# Tracing replacements in a minibinder against a YdhG-like protein

The target was a bacterial YdhG-like domain-containing protein.

Target sequence: MTDESSPSSRIDAKLEALADWRGEALARVRKLIHAADPEVIETVKWAKPTNPSGVPTWEHAGIICTGEVYKAYVKLTFARGAALDDPAGLFNAGFGGGTRRAIDLREGDDLDAAAFKTLVAEAVALNVGKASGTSG

Starting minibinder: MSELARRALAYIQSSGAFRAYLEEKGLTDFFEIREPFYDALEKLGVLDDEEKHAANEAFMDRYEQ

Computed backbone of the complex, before any changes:
């Protein structure tokens, strides 16, 4: 079936449907991601009948991060977060694993825009470096 | 993580059926495994998204070793 809605349009609709701080936070995060990487590709992961809007996902040479919405917070999961420097200390979740890290944003949290854009750019560079043939 | 989610995770890990499914489908990575893992949890009565996420992270931490 031809889908007239692009992933970006589906994300637009999801954010409009979130009539609270979570939609505003995720819209700001989305803007920062695109500012850090104008070539980023938007996709939607894990759409199913019980969650038809799925999860906004940002990709450049692989997944950069996902933006999941929960009752009390928005979780930004960076696919290779454990390998990022994160000098500003933005990651606050996911430390149990060796691969992913996350930023859990709760109502009233302030996300440092410059630090976040730097983190995104670092994630893109990591993906691009891996795609250029780094072994294992 | 709730006791229900912990029990469900333990069941999935001990049965081996879910690992066999992953091998059959060639699924190796968190972003591919999440949806079928969530489906397995839902069949076991775990419906809360935060609990499903926590259980999935715990599963993946061991699976990725």
């Amino acid at each position: 079936m031809t889908d007239e809605s692009s992933p970006s349009s589906r994300i637009d609709a999801k954010l409009e449907a979130l009539a609270d701080w979570r939609g505003e936070a995720l819209a700001r995060v989305r803007k920062l991601i695109h500012a850090a990487d104008p070539e980023v590709i938007e996709t939607v992961k894990w759409a199913k009948p019980t969650n038809p809007s799925g999860v906004p996902t940002w990709e450049h040479a692989g997944i950069i991060c996902t933006g999941e919405v929960y009752k009390a917070y928005v979780k930004l999961t960076f696919a290779r977060g454990a390998a990022l420097d994160d000098p500003a200390g933005l990651f606050n979740a996911g430390f149990g694993g060796g691969t992913r890290r996350a930023i859990d944003l709760r109502e009233g949290d302030d996300l440092d825009a410059a630090a976040f854009k730097t983190l995104v750019a670092e994630a893109v560079a990591l993906n691009v470096g891996k795609a250029s043939g780094t072994s294992g | 993580m709730s006791e229900l989610a912990r029990r469900a995770l333990a069941y999935i890990q001990s049965s081996g059926a879910f690992r066999a499914y992953l091998e059959e489908k060639g699924l190796t990575d968190f972003f591919e495994i999440r949806e079928p893992f969530y489906d397995a949890l839902e069949k076991l009565g775990v419906l809360d998204d935060e609990e499903k996420h926590a259980a999935n992270e715990a599963f993946m931490d061991r699976y990725e070793q």

Every structure and every effect on binding described here came from computation, not from experiment.

## 1. Positions 35 and 64

Tryptophan in place of Glu35, with lysine in place of Glu64, was flagged for a possible affinity loss. The mutant could not be placed reliably on the target. Binder Glu35 had only brushed target Trp46 and Lys48, but Glu64 had hydrogen-bonded to target Thr99 and formed a salt bridge with Arg100. Lysine might repel that arginine, although the bulky tryptophan could also have contributed.

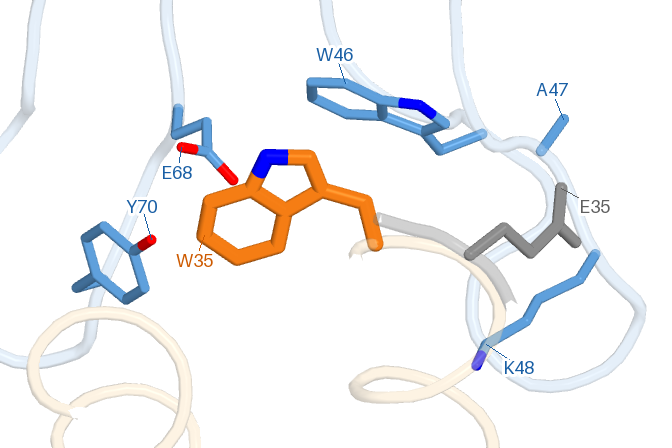
Tryptophan in place of Glu35, overlaid on the earlier pose near target Trp46, Ala47 and Lys48, with the old side chain gray, the new one orange and target residues blue. These views use one predicted model apiece and draw its polar contacts as dashes; the description keeps to bonds found in a majority of the models.

## 2. Position 34

With glutamine in place of Arg34, the predicted interaction was undermined. In the reference (the best design so far), this arginine lay against target Trp46 and paired with Glu68. The mutant's pose was uncertain, but a shorter, neutral glutamine cannot form a salt bridge and would probably cover less of the aromatic ring.

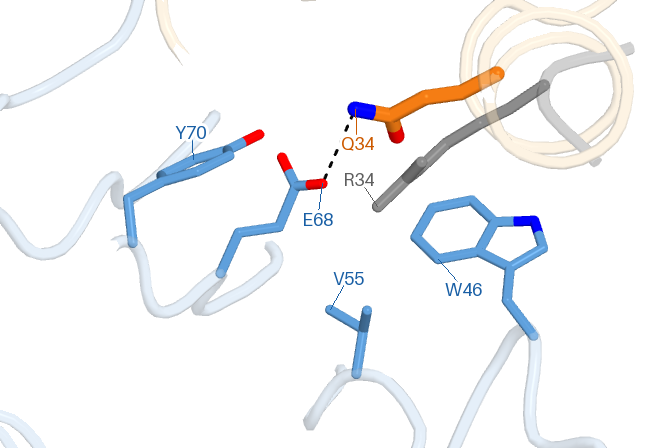
Glutamine in place of Arg34, with target Trp46, Val55, Glu68 and Tyr70.

## 3. Positions 38 and 48

The mutant with lysine in place of Tyr38 and glutamate in place of Asp48 was predicted to bind less tightly than the reference. No dependable pose emerged. Binder Tyr38 had grazed target Glu68 and Tyr70, while Asp48, in a binder loop, had paired with target Lys71. Glutamate kept the negative charge, so those contacts offered no clear explanation.

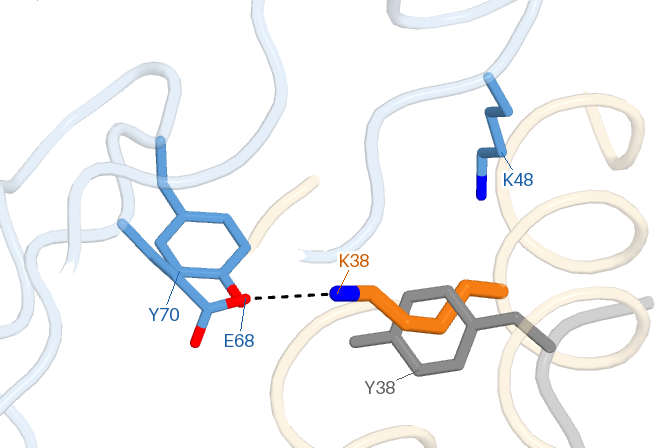
Lysine in place of Tyr38, with target Lys48, Glu68 and Tyr70.

## 4. Positions 34 and 50

On this prediction, phenylalanine in place of both Arg34 and Glu50 would make binding weaker. Binder Glu50 had rested against target Tyr70. Aromatic rings might seem suitable neighbours for that tyrosine and for target Trp46, yet the binder's position became doubtful. As with glutamine at 34, the bridge to target Glu68 was impossible, which may account for part of the loss.

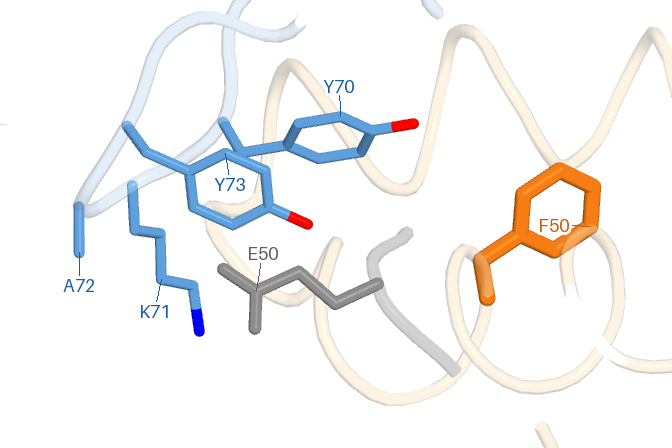
Phenylalanine in place of Glu50, overlaid on the earlier pose near target Tyr70, Lys71 and Tyr73.

## 5. Positions 31 and 34

Where methionine stood in place of Phe31 and glutamine in place of Arg34, computed affinity slipped and the pose was unresolved. Binder Phe31 had nestled against target Trp46, Ile63, Thr66 and Ala79, with a backbone hydrogen bond to Trp46. Flexible methionine might fill that patch less well, but the glutamine had already caused a loss alone, leaving methionine's effect unknown.

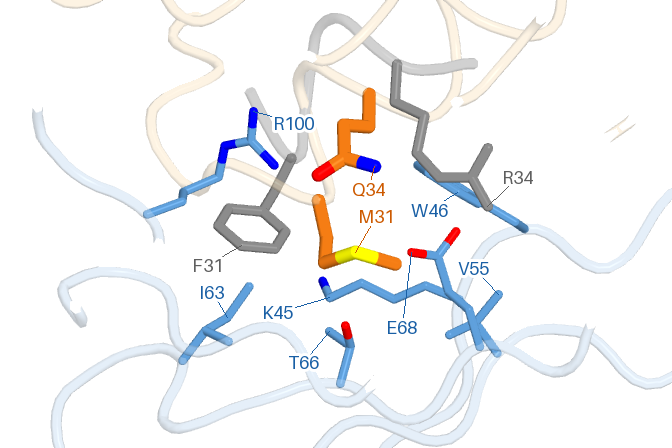
Methionine in place of Phe31 and glutamine in place of Arg34, with target Trp46, Ile63, Thr66, Glu68 and Arg100.

## 6. Positions 42 and 53

For leucine in place of Glu42 and proline in place of His53, the short version of the prediction was likely worse binding. Binder Glu42 had paired with target Lys48, and His53 had leaned on target Tyr70 and Lys75, hydrogen-bonding to the tyrosine. Leucine lacks charge and proline tends to disrupt helices, so either could explain why no trustworthy arrangement was found.

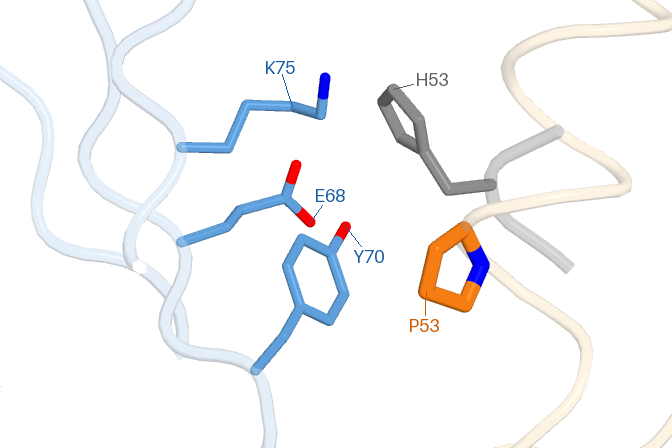
Proline in place of His53, with target Glu68, Tyr70 and Lys75.

## 7. Positions 38 and 60

Alanine in place of both Tyr38 and Met60 drew a flag for a possible drop in affinity. Binder Tyr38 had only skimmed target Glu68 and Tyr70, and Met60 target Arg100. Such light contacts did not explain the ill-defined pose that followed. The larger side chains may have supported the binder's own fold.

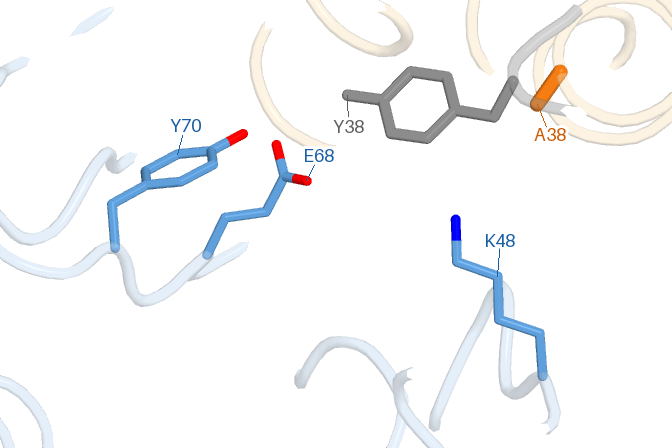
Alanine in place of Tyr38, with target Lys48, Glu68 and Tyr70.

## 8. Positions 49 and 57

Glycine in place of Asp49 and aspartate in place of Glu57 left the modelled interaction essentially undisturbed. Binder position 49 still grazed target Tyr70, and the shorter acid at 57 still reached target Arg100. The bridge from binder Asp48 to target Lys71 disappeared, suggesting that it was dispensable. The starting design remained the reference.

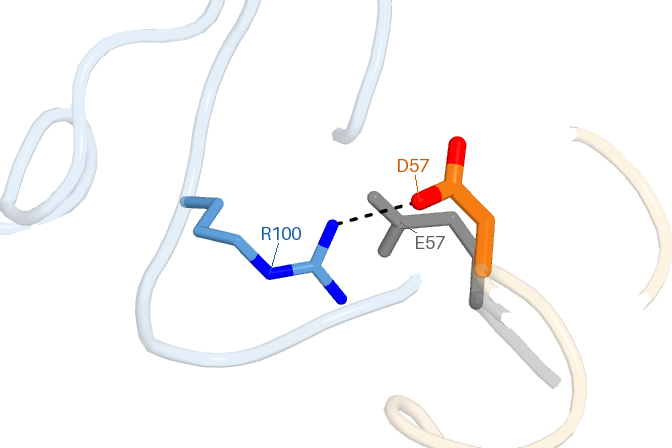
Aspartate in place of Glu57, with target Arg100.

## 9. Positions 35 and 49

The mutant with glutamine in place of Glu35 and asparagine in place of Asp49 was predicted to bind more tightly than the reference. Binder Gln35 kept light contact with target Trp46 and Lys48 and also brushed Ala47, while Asn49 still skimmed target Tyr70. These small differences hardly explained the gain, though neutral amides may have eased repulsion on the binder's acidic surface. Both replacements were carried into the new reference.

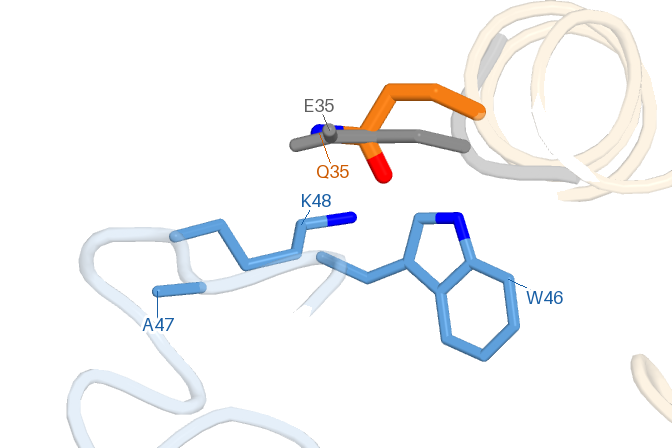
Glutamine in place of Glu35, with target Trp46, Ala47 and Lys48.

## 10. Position 10

By this calculation, glutamate in place of Ala10 would make binding no different. The position lay in the binder's first helix, and neither side chain had lasting contact with the target. The reference kept its alanine.

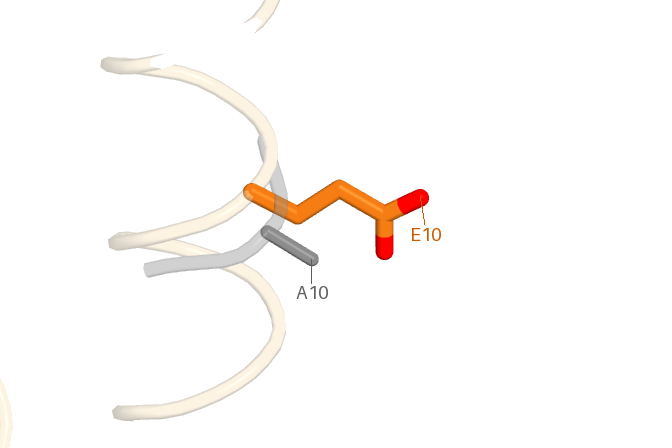
Glutamate in place of Ala10, with no target residue near enough to draw.

## 11. Positions 30 and 42

With glutamate in place of Phe30 and lysine in place of Glu42, predicted affinity fell sharply. Binder Phe30 had pressed against target Trp46 and Arg100, and Glu42 had paired with target Lys48. The mutant had no reliable pose. Removing the ring and setting a positive charge opposite a lysine were both plausible causes.

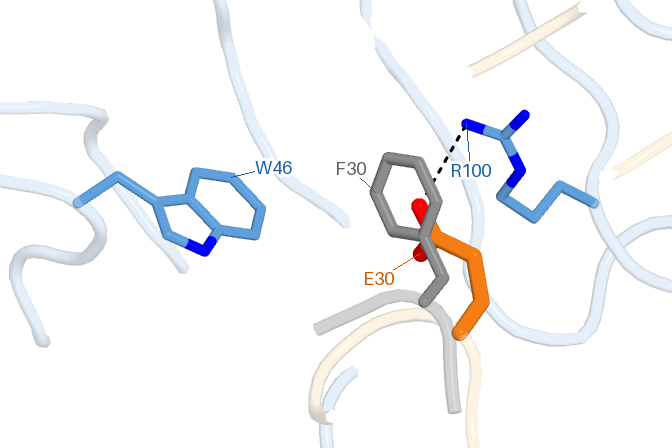
Glutamate in place of Phe30, with target Trp46 and Arg100.

## 12. Position 50

In brief, isoleucine in place of Glu50 meant much worse predicted binding. In the current reference, this glutamate lay along target Tyr70 and hydrogen-bonded to the backbone of Lys71. Isoleucine's side chain cannot make that bond, and the binder's placement became uncertain. Together with the earlier phenylalanine mutant, this suggested that a hydrophobic side chain was a poor substitute here.

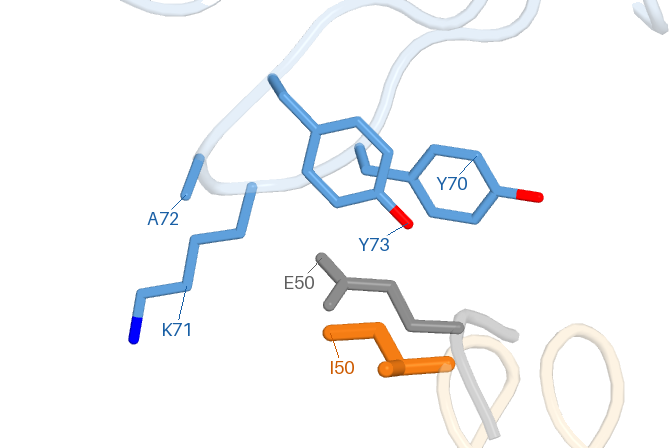
Isoleucine in place of Glu50, with target Tyr70, Lys71, Ala72 and Tyr73.

## 13. Position 53

Arginine in place of His53 was flagged for a possible affinity gain. The binder gave up histidine's hydrogen bond to target Tyr70 but still rested against Tyr70 and Lys75. The longer arginine added a salt bridge to target Glu68 and a hydrogen bond to Thr77, which apparently outweighed having its positive charge near Lys75. This mutant became the reference.

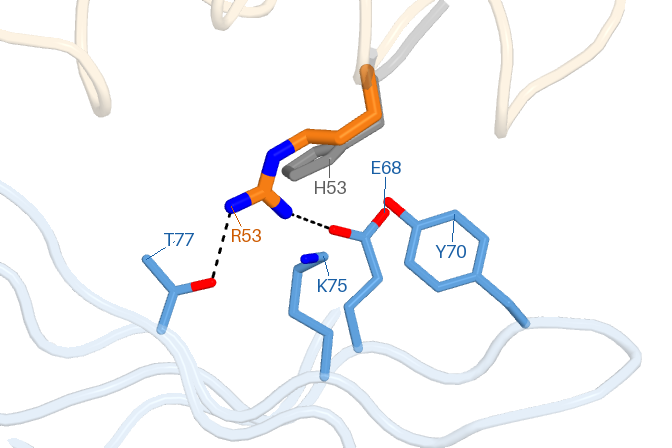
Arginine in place of His53, with target Glu68, Tyr70, Lys75 and Thr77.

## 14. Position 42

Owing to aspartate in place of Glu42, the computed interaction was severely undermined, and no firm pose remained. The charge was unchanged, but the side chain was one methylene shorter. The bridge to target Lys48 therefore seemed to need glutamate's reach, although aspartate's lower helix propensity might also have mattered.

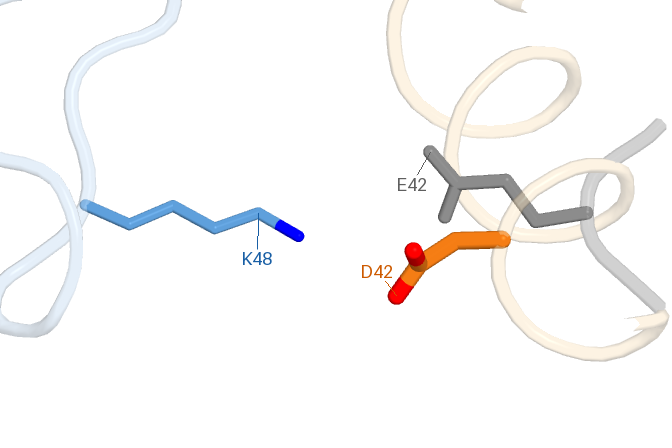
Aspartate in place of Glu42, with target Lys48.

## 15. Position 42

Taken alone, tyrosine in place of Glu42 gave a mutant expected to bind far less tightly than the reference. Its placement was again unclear. Tyrosine had ample length but no negative charge to offer target Lys48. A need for both reach and charge would fit all the replacements here: leucine, lysine, aspartate and tyrosine.

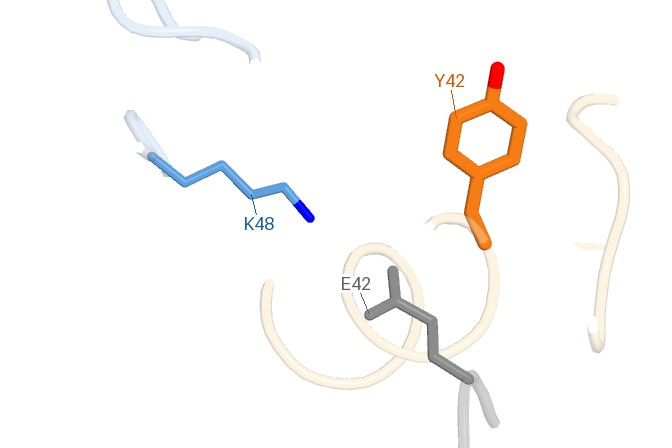
Tyrosine in place of Glu42, overlaid on the earlier pose near target Lys48.

## 16. Positions 10 and 40

On this prediction, glutamate in place of Ala10 and valine in place of Ala40 would make binding much stronger. Neither binder position held a steady contact with the target before or after, so the contacts did not explain it. Glutamate alone had been neutral in an earlier reference, but valine was never tested separately. The pair may have steadied the binder's helices, and both were carried forward.

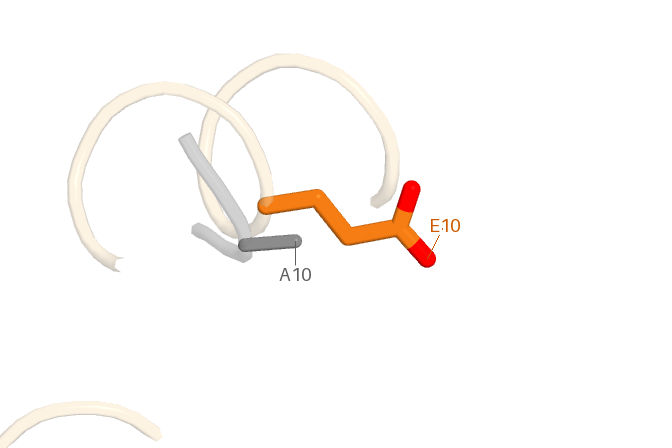
Glutamate in place of Ala10, with no target residue within drawing range.

## 17. Positions 53 and 57

Where glutamate stood in place of Arg53 and tryptophan in place of Glu57, modelled affinity dropped steeply. Binder Glu53 still lay against target Tyr70 and Lys75, now pairing with Lys75 and hydrogen-bonding to Tyr73, but the links to Glu68 and Thr77 were gone. Binder Trp57 settled against target Thr77, Gly94 and Arg100 without the former salt bridge, while binder Asp61 gained one to Arg100. The new contacts apparently did not compensate, though the loss could not be assigned to either replacement.

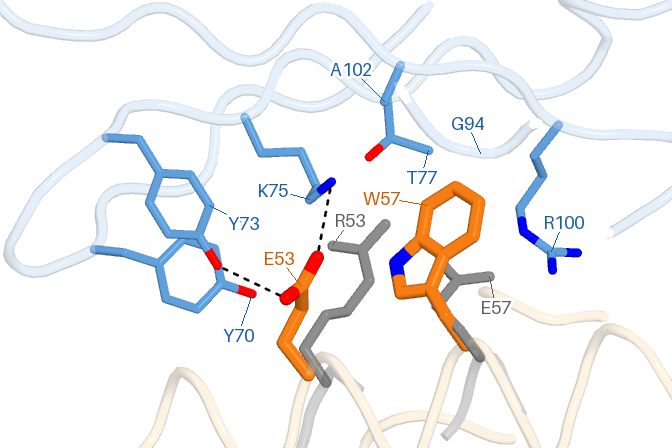
Glutamate in place of Arg53 and tryptophan in place of Glu57, with target Tyr70, Tyr73, Lys75, Thr77, Gly94 and Arg100.

## 18. Positions 34 and 64

For phenylalanine in place of Arg34 and tyrosine in place of Glu64, the forecast came down to much worse binding. The complex could not be modelled with any certainty. Neutral rings could not reproduce the binder's salt bridges from Arg34 to target Glu68 and from Glu64 to target Arg100, a plausible reason for the loss.

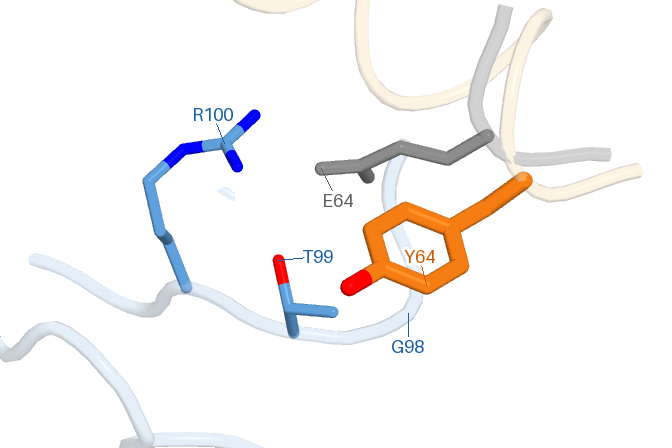
Tyrosine in place of Glu64, overlaid on the earlier pose near target Gly98, Thr99 and Arg100.

## What the predictions favored

The best design was mutant 16, with a confidently modelled interface and far better predicted binding than the start. It carried Glu10, Gln35, Val40, Asn49 and Arg53.

Final minibinder: MSELARRALEYIQSSGAFRAYLEEKGLTDFFEIRQPFYDVLEKLGVLDNEEKRAANEAFMDRYEQ

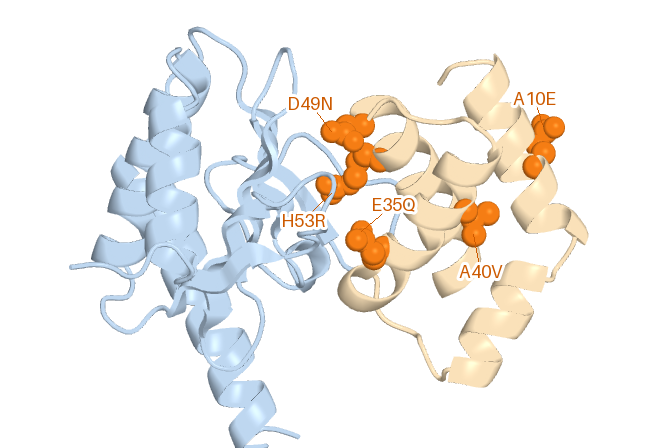
The final complex, with the target pale blue, the binder pale orange and side chains differing from the start as orange spheres.

The binder's third and fourth helices carried the interface. Phe30 and Phe31 supplied aromatic surface around target Trp46, though neither was replaced alone. The predictions favored long, positive side chains at binder positions 34 and 53, each lying against a target aromatic ring while pairing with Glu68.

Elsewhere, the favored designs met the target's positive charges with acids. Binder Asp39 and Glu42 faced Lys48, with position 42 apparently needing glutamate's full length. Binder Glu57 and Glu64 faced Arg100, and aspartate was tolerated at 57. Beside target Tyr70, glutamate at binder position 50 was preferred to isoleucine. Neutral amides at the lightly contacting positions 35 and 49 helped as a pair, as did Glu10 and Val40, which had no steady target contact.

The predictions argued against shortening Glu42, reversing interface charges, putting proline in a contact helix, or trading salt-bridging side chains for hydrophobic bulk.